# Edits to a nanobody against the KH-like domain of Der

The starting design is a 119-residue nanobody (VHH) modelled against a largely helical face of its target, the KH-like domain of the GTPase Der from Nitrosococcus oceani. All structures and binding changes described here are computed, not measured.

Target sequence: SHLPTGELNRALLAAVEKYPPPVVKGRRIKLRYAHQGGQNPPKIIIHGNQAEAVSANYRRYLINYFRNAFGLMGTPIALEFRTVK

Starting binder sequence: QVQLQESGGGLVQAGGSLRLSCAASGSSISIYTMGWYRQAPGKEREFVAAITTSGRTRYRDSVKGRFTISRDNAKNTVYLQMNSLKPEDTAVYYCAAYEVIGGYLISYWGQGTQVTVSS

Folding the sequences together gives this model.
């Protein structure tokens, strides 16, 4: 599947607004932007401050949010976090 | 809790068309991503089509160009128009509704409607 970057970022912002990522080690995780990193399976790469500290529960939330937002039911989605330093 | 009832299945010759309907009750479909799945005997249930609340659609590759999913929120109904049917499309077709609750993707399913395509 092809996931346009603009739609990915609108979905990321909506997901974070609905349920913000937690504070870790006294600082809030900030997920700043997303882009597609692969197609088979769809791979979404999310960049942000402390992005790699995202919990397994929050990772599941984002995967399901994207699955629902893009109609990707029954599709494996790879989600990768990259910390911006 | 939304309840889903499929209709419109039947026996059709290869090359023919059918239109499936999925009538919803108990909740408005306007809040759900809706989808169609199918299951042939002895096979796993497989994705056919989905339509989001904003109208974005997705299709299994083998049905692109032949099947069209649509929604009519005012009638609380989702449709699957199936054209150029092939024997491989023979299956029970299930309507599904999805929402995200507490970080989980929750699904609601209908009972299914049989589609049989003869060669």

Numbering is sequential along each chain and follows no antibody scheme. In the binder's CDR3, Val100, Gly103, Tyr104 and Leu105 lie along the target helix carrying Arg60, Tyr61, Asn64, Arg67 and Asn68. CDR2 covers the end of that helix and the following loop, from target Phe70 to Leu72, while binder Thr33, Tyr37 and Tyr98 gather around target Met73. This is the initial working design, and each mutant is made from and compared with the working design of the moment.

Mutant 1. R56H replaces a CDR2 arginine that forms a salt bridge with target Glu7 and rests against target Phe70. With R56H in place, the target is predicted to be engaged worse than by the working design. The mutant cannot be placed reliably, so the histidine's contacts, and the cause of the decline, remain unknown.

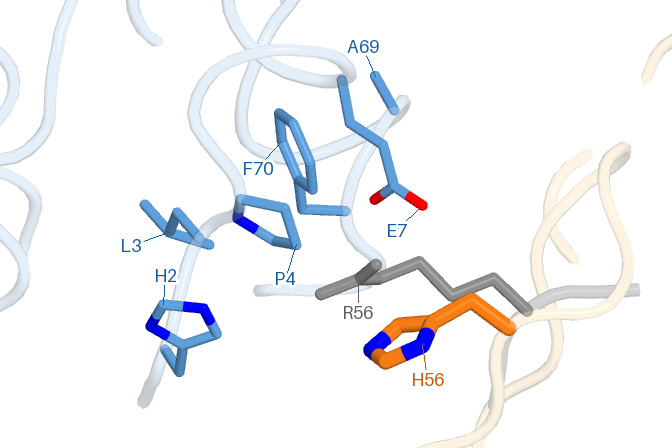
R56H near target Glu7, Ala69 and Phe70, with the old side chain in gray, the new one in orange and target residues in blue. Dashes in these pictures mark polar contacts in a single prediction; the description keeps to bonds found in a majority of the models.

Mutant 2. T52S removes a methyl group from binder Thr52, which sits against target Phe70. Predicted binding goes down. No dependable structure emerges, but the methyl may be needed for a snug fit at the end of the helix.

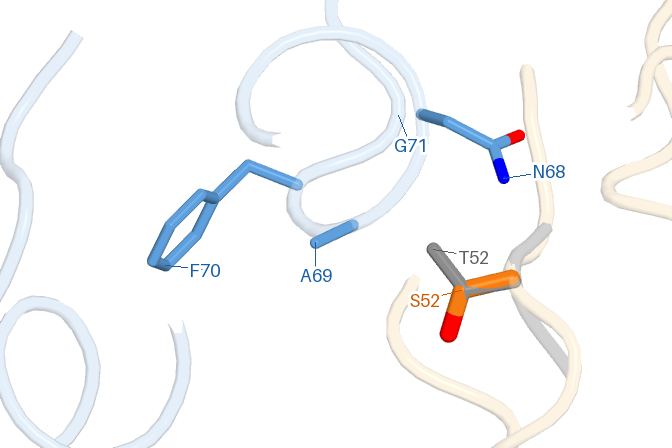
T52S laid onto the working design's pose, beside target Ala69, Phe70 and Gly71.

Mutant 3. R58W replaces a CDR2 arginine that hydrogen-bonds to target Ser1 and lies across target Gly71 and Leu72. In a word, the prediction is worse. The new contacts are uncertain, though a rigid indole plausibly follows this loop less well than a slender, flexible arginine.

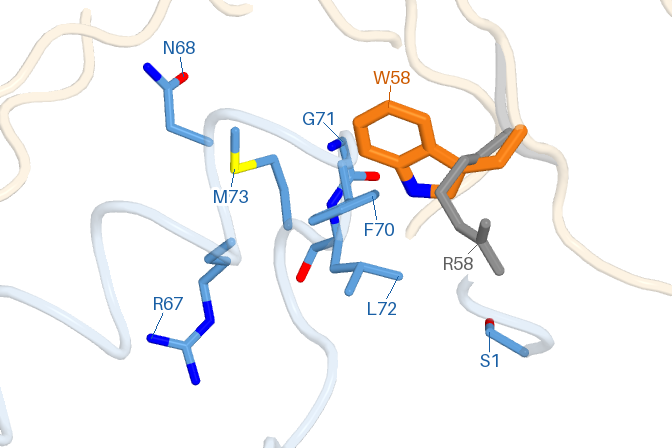
R58W laid onto the working design's pose, near target Ser1, Gly71 and Leu72.

Mutant 4. T52S returns together with Y104V, altering the threonine against target Phe70 and a CDR3 tyrosine that both touches and hydrogen-bonds to target Arg60. With these edits, modelled engagement is poorer than in the working design. Neither new side chain can be located with confidence, and because T52S is unfavorable alone, the effect of Y104V is unresolved.

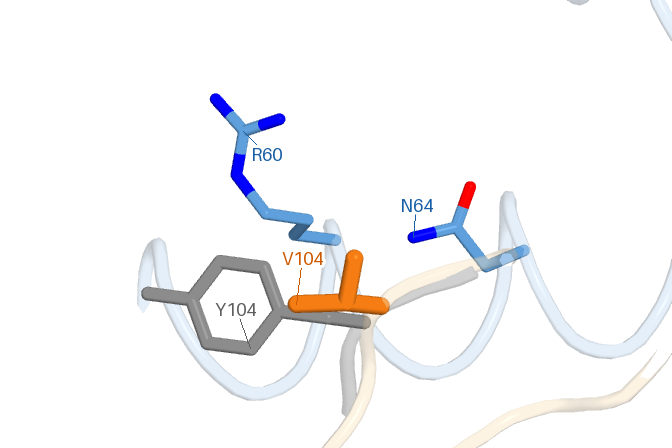
Y104V beside target Arg60 and Asn64.

Mutant 5. R56I puts a branched hydrocarbon in place of the arginine that pairs with target Glu7 and touches target Phe70. Predicted binding goes up, and R56I enters the working design. Ile56 keeps the Phe70 contact without the salt bridge. Elsewhere, binder Thr52 gains contact with target Ala69, and binder Leu105 loses target Arg67. The charge pair appears dispensable, perhaps because water competes for it, and an aliphatic side chain may suit the edge of Phe70 better than the more polar arginine or histidine.

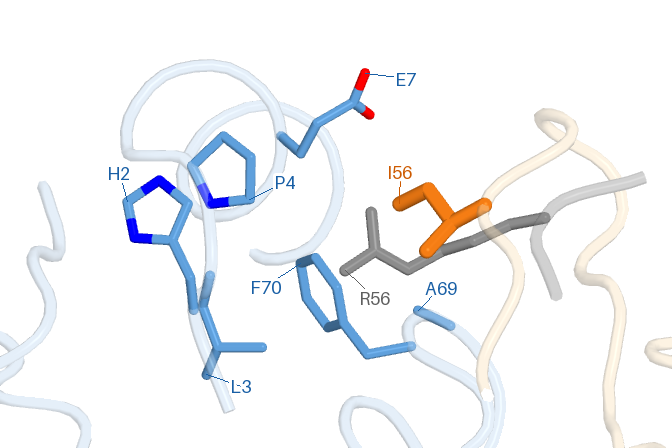
R56I near target Glu7, Ala69 and Phe70.

Mutant 6. T33Y enlarges a CDR1 threonine that hydrogen-bonds to both the side chain and backbone of target Asn68 and touches target Met73. Put briefly, the prediction is far worse. The mutant has no trustworthy pose, but tyrosine probably carries its hydroxyl too far out to preserve those bonds and may crowd the site.

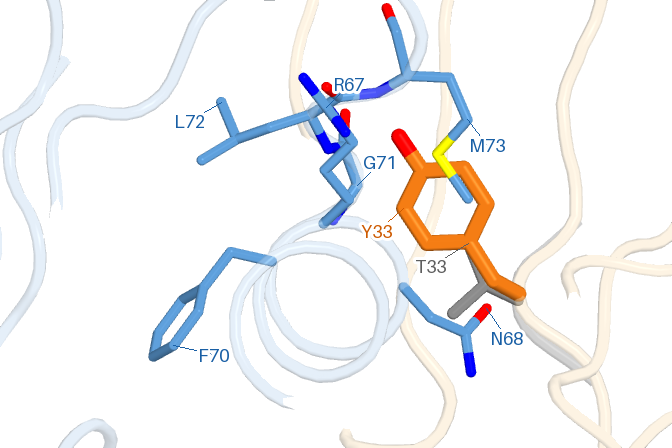
T33Y laid onto the working design's pose, near target Asn68 and Met73.

Mutant 7. G103P and Y104D change adjacent CDR3 residues: the glycine's backbone hydrogen-bonds to target Asn64, and the tyrosine leans on and hydrogen-bonds to target Arg60. With both in place, the target is predicted to be engaged better, and both are carried forward. Pro103 retains the backbone bond and adds contacts with target Asn57 and Arg60, while Asp104 forms a salt bridge with Arg60. Binder Leu105 regains target Arg67, and binder Thr52 loses target Ala69. Proline may stiffen the loop and aspartate complements the arginine's charge, but this mutant cannot separate their contributions.

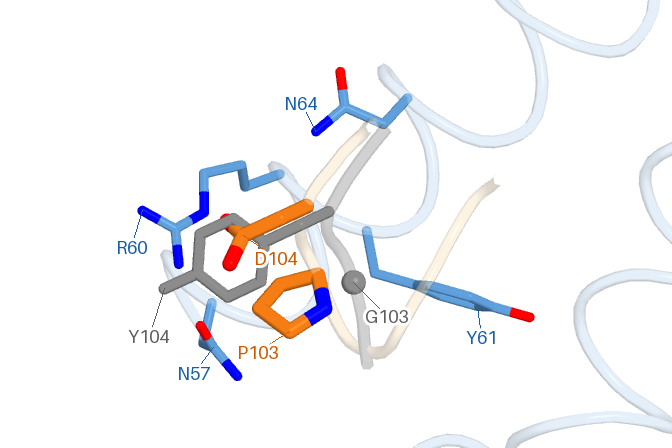
G103P and Y104D alongside target Asn57, Arg60, Tyr61 and Asn64.

Mutant 8. T52L places a larger, nonpolar side chain where binder Thr52 meets target Phe70. Computed binding falls sharply. Leucine's contacts cannot be established, but since serine is also unfavorable, the site seems to prefer threonine's particular size and branching.

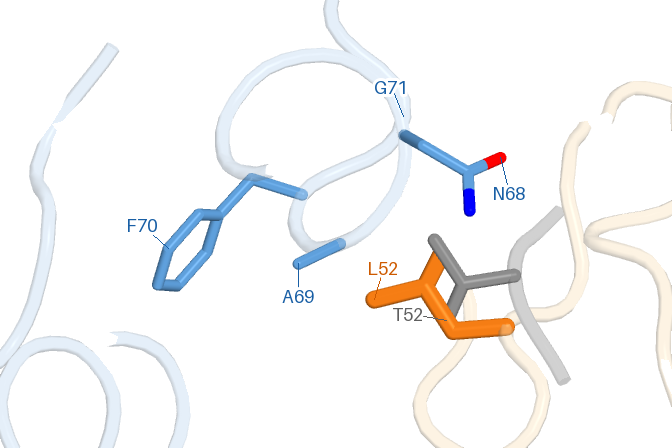
T52L beside target Asn68, Ala69, Phe70 and Gly71.

Mutant 9. V100Y and D104E enlarge the valine lying against target Tyr61 and Asn68 and lengthen the aspartate paired with target Arg60. In short, the predicted result is far worse. No reliable pose is available. Crowding of the helix by the new tyrosine is plausible, although neither edit is tested alone.

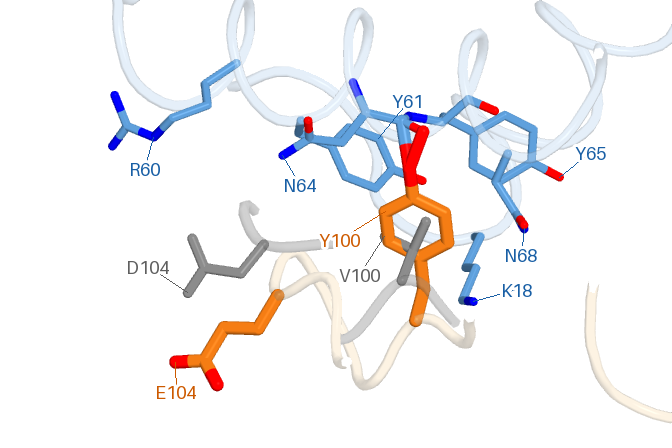
V100Y and D104E near target Lys18, Arg60, Tyr61 and Asn68.

Mutant 10. G102Y adds an aromatic side chain to a CDR3 position where glycine only grazes target Tyr61. With G102Y in place, predicted engagement is far better, and the edit joins the working design. Tyr102 settles against target Tyr19, Asn57, Tyr58 and Tyr61. The gain probably comes from covering a tyrosine-rich patch that glycine leaves open.

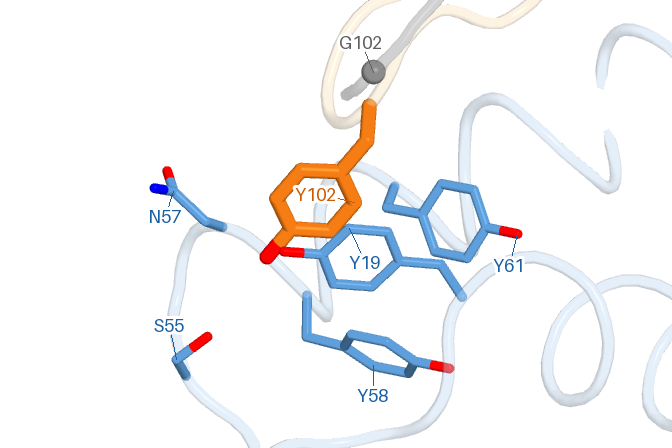
G102Y among target Tyr19, Asn57, Tyr58 and Tyr61.

Mutant 11. Y102N substitutes a small amide for the ring contacting target Tyr19, Asn57, Tyr58 and Tyr61. Predicted binding drops steeply. The mutant's placement is uncertain, but asparagine likely offers too little nonpolar surface for these aromatic neighbors.

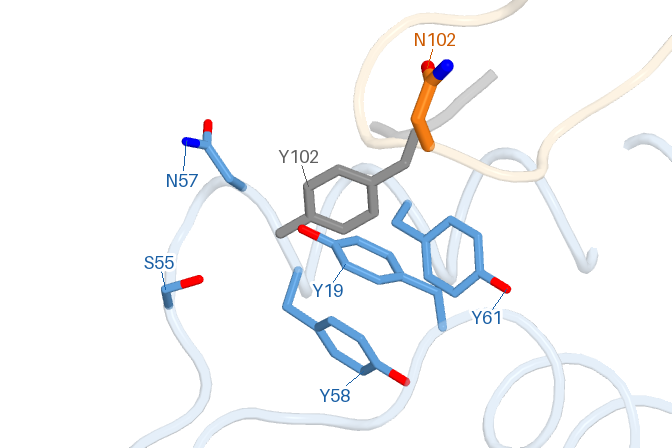
Y102N among target Tyr19, Asn57, Tyr58 and Tyr61.

Mutant 12. P103D replaces the proline that now touches target Asn57, Arg60 and Tyr61 and hydrogen-bonds through its backbone to target Asn64. Summed up, the prediction is far worse. Asp103 keeps all those partners except Asn57 and adds a salt bridge and a backbone hydrogen bond to Arg60, yet binder Tyr102 loses target Asn57 and Tyr58. Proline may hold the loop in a shape that seats its neighbor, a role that extra polar bonds apparently cannot replace.

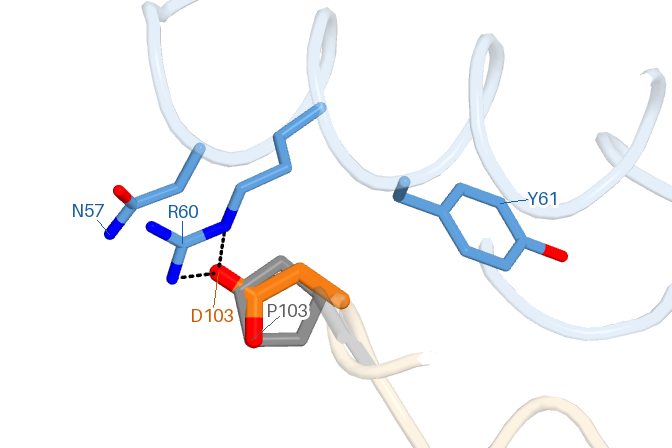
P103D beside target Asn57, Arg60 and Tyr61.

Mutant 13. I56R is combined with P103D. Binder Ile56 by now only brushes target Glu7, Ala69 and Phe70, while Pro103 meets target Asn57, Arg60, Tyr61 and Asn64. With this pair, the target is predicted to be engaged far worse. Arg56 recovers its Glu7 salt bridge and Phe70 contact, and Asp103 pairs with Arg60, but binder Tyr102 again loses Asn57. P103D alone causes a large decline, so it could account for this one.

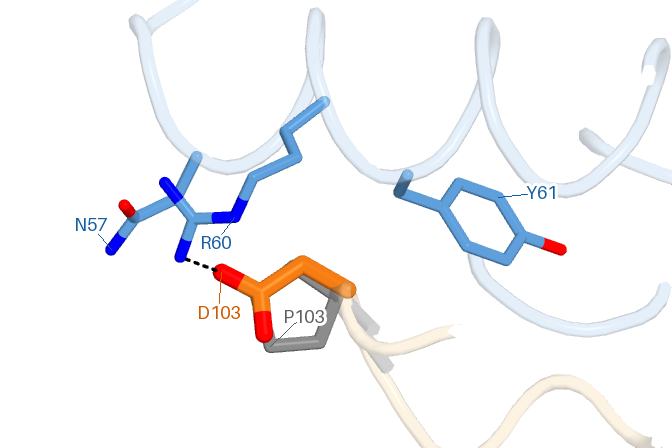
P103D, one of this mutant's two edits, beside target Asn57, Arg60 and Tyr61.

Mutant 14. Y98W and P103E alter the tyrosine against target Met73 and the proline against target Asn57, Arg60, Tyr61 and Asn64. Modelled binding is down by a wide margin. Trp98 still touches Met73. Glu103 makes backbone hydrogen bonds to Arg60 and Asn64 but loses Asn57, and binder Tyr102 parts from target Asn57 and Tyr58. Binder Arg58 also trades its hydrogen bond to the backbone of target Phe70 for bonds to Ser1 and the Gly71 backbone. The resemblance to P103D suggests a cost of removing proline, though Y98W may contribute.

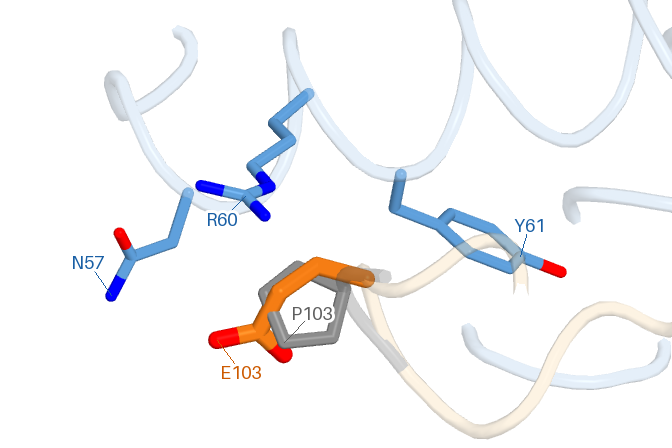
P103E beside target Asn57, Arg60 and Tyr61.

Mutant 15. D104T removes the binder's carboxylate from its salt bridge with target Arg60. In a word, the predicted effect is neutral, and the working design keeps Asp104. Thr104 makes only glancing contact with target Asn64. The salt bridge therefore seems to add little, which indirectly points to proline as the more useful edit in mutant 7.

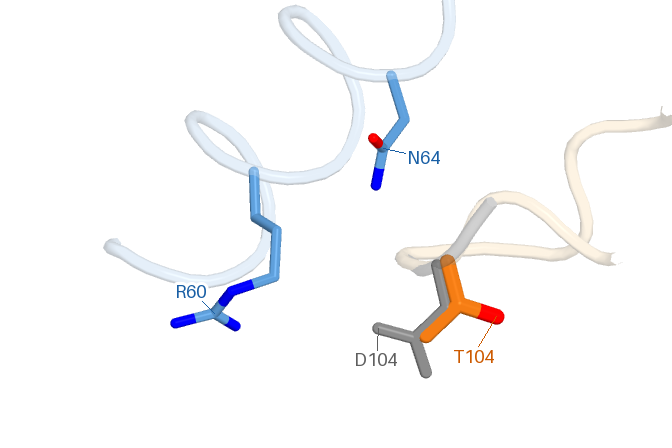
D104T near target Arg60 and Asn64.

Mutant 16. Y102P exchanges the tyrosine against target Tyr19, Asn57, Tyr58 and Tyr61 for a compact aliphatic ring. With Y102P in place, the target is predicted to be engaged about as well as by the working design, which retains Tyr102. Pro102 contacts target Lys18, Tyr19 and Tyr61, and binder Val100 now rests against Lys18 but loses its backbone hydrogen bond to it. Aromaticity appears unnecessary here: nonpolar contact, perhaps aided by a stiffer loop, seems to serve equally.

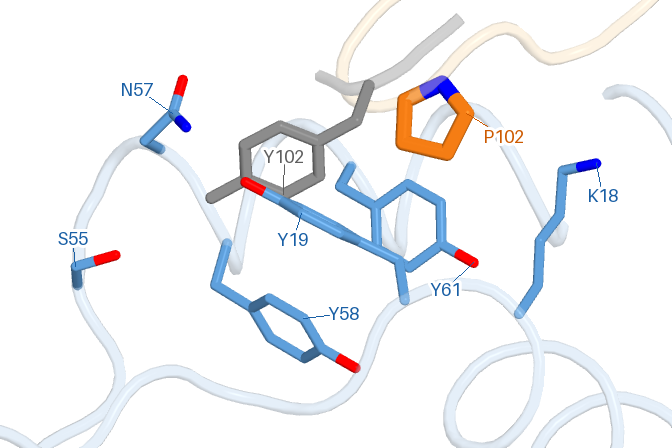
Y102P near target Lys18, Tyr19, Tyr58 and Tyr61.

The best design overall is mutant 10, which carries R56I, G102Y, G103P and Y104D and is predicted to bind far better than the starting design.

Final binder sequence: QVQLQESGGGLVQAGGSLRLSCAASGSSISIYTMGWYRQAPGKEREFVAAITTSGITRYRDSVKGRFTISRDNAKNTVYLQMNSLKPEDTAVYYCAAYEVIYPDLISYWGQGTQVTVSS

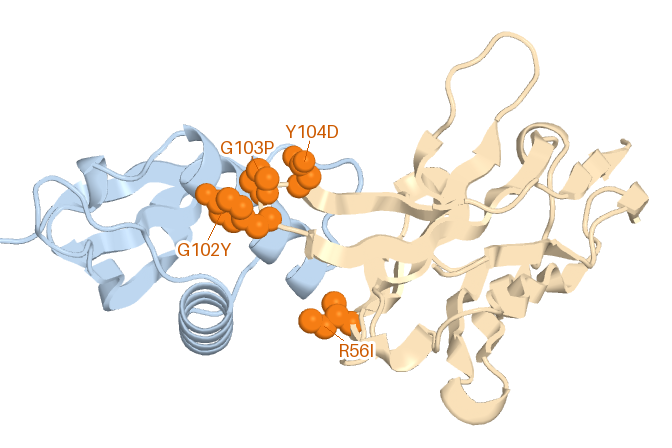
The final complex, with the target in pale blue, the binder in pale orange and the side chains that differ from the start as orange spheres.

Against this target, the predictions favor a CDR3 that fits closely along the helix and covers the neighboring aromatic patch. Binder position 102 does best with a ring, tyrosine or proline, against target Tyr19 and Tyr61, and poorly with glycine or asparagine. Position 103 favors proline with its backbone bonded to target Asn64, and acidic replacements are best avoided. Binder Val100 and Leu105 complete the helix contact, while Phe47 and Tyr98 meet target Met73, although none of these four is tested alone.

Around the end of the helix, the predictions favor keeping the binder's small threonines at 33 and 52 and its arginine at 58. The bulkier replacements tried at all three fare worse, as does serine at 52. Position 56 prefers isoleucine to arginine or histidine, and position 104 accepts aspartate or threonine. Salt bridges to target Glu7 or Arg60 bring little predicted benefit and do not appear worth any sacrifice of nonpolar contact or loop shape.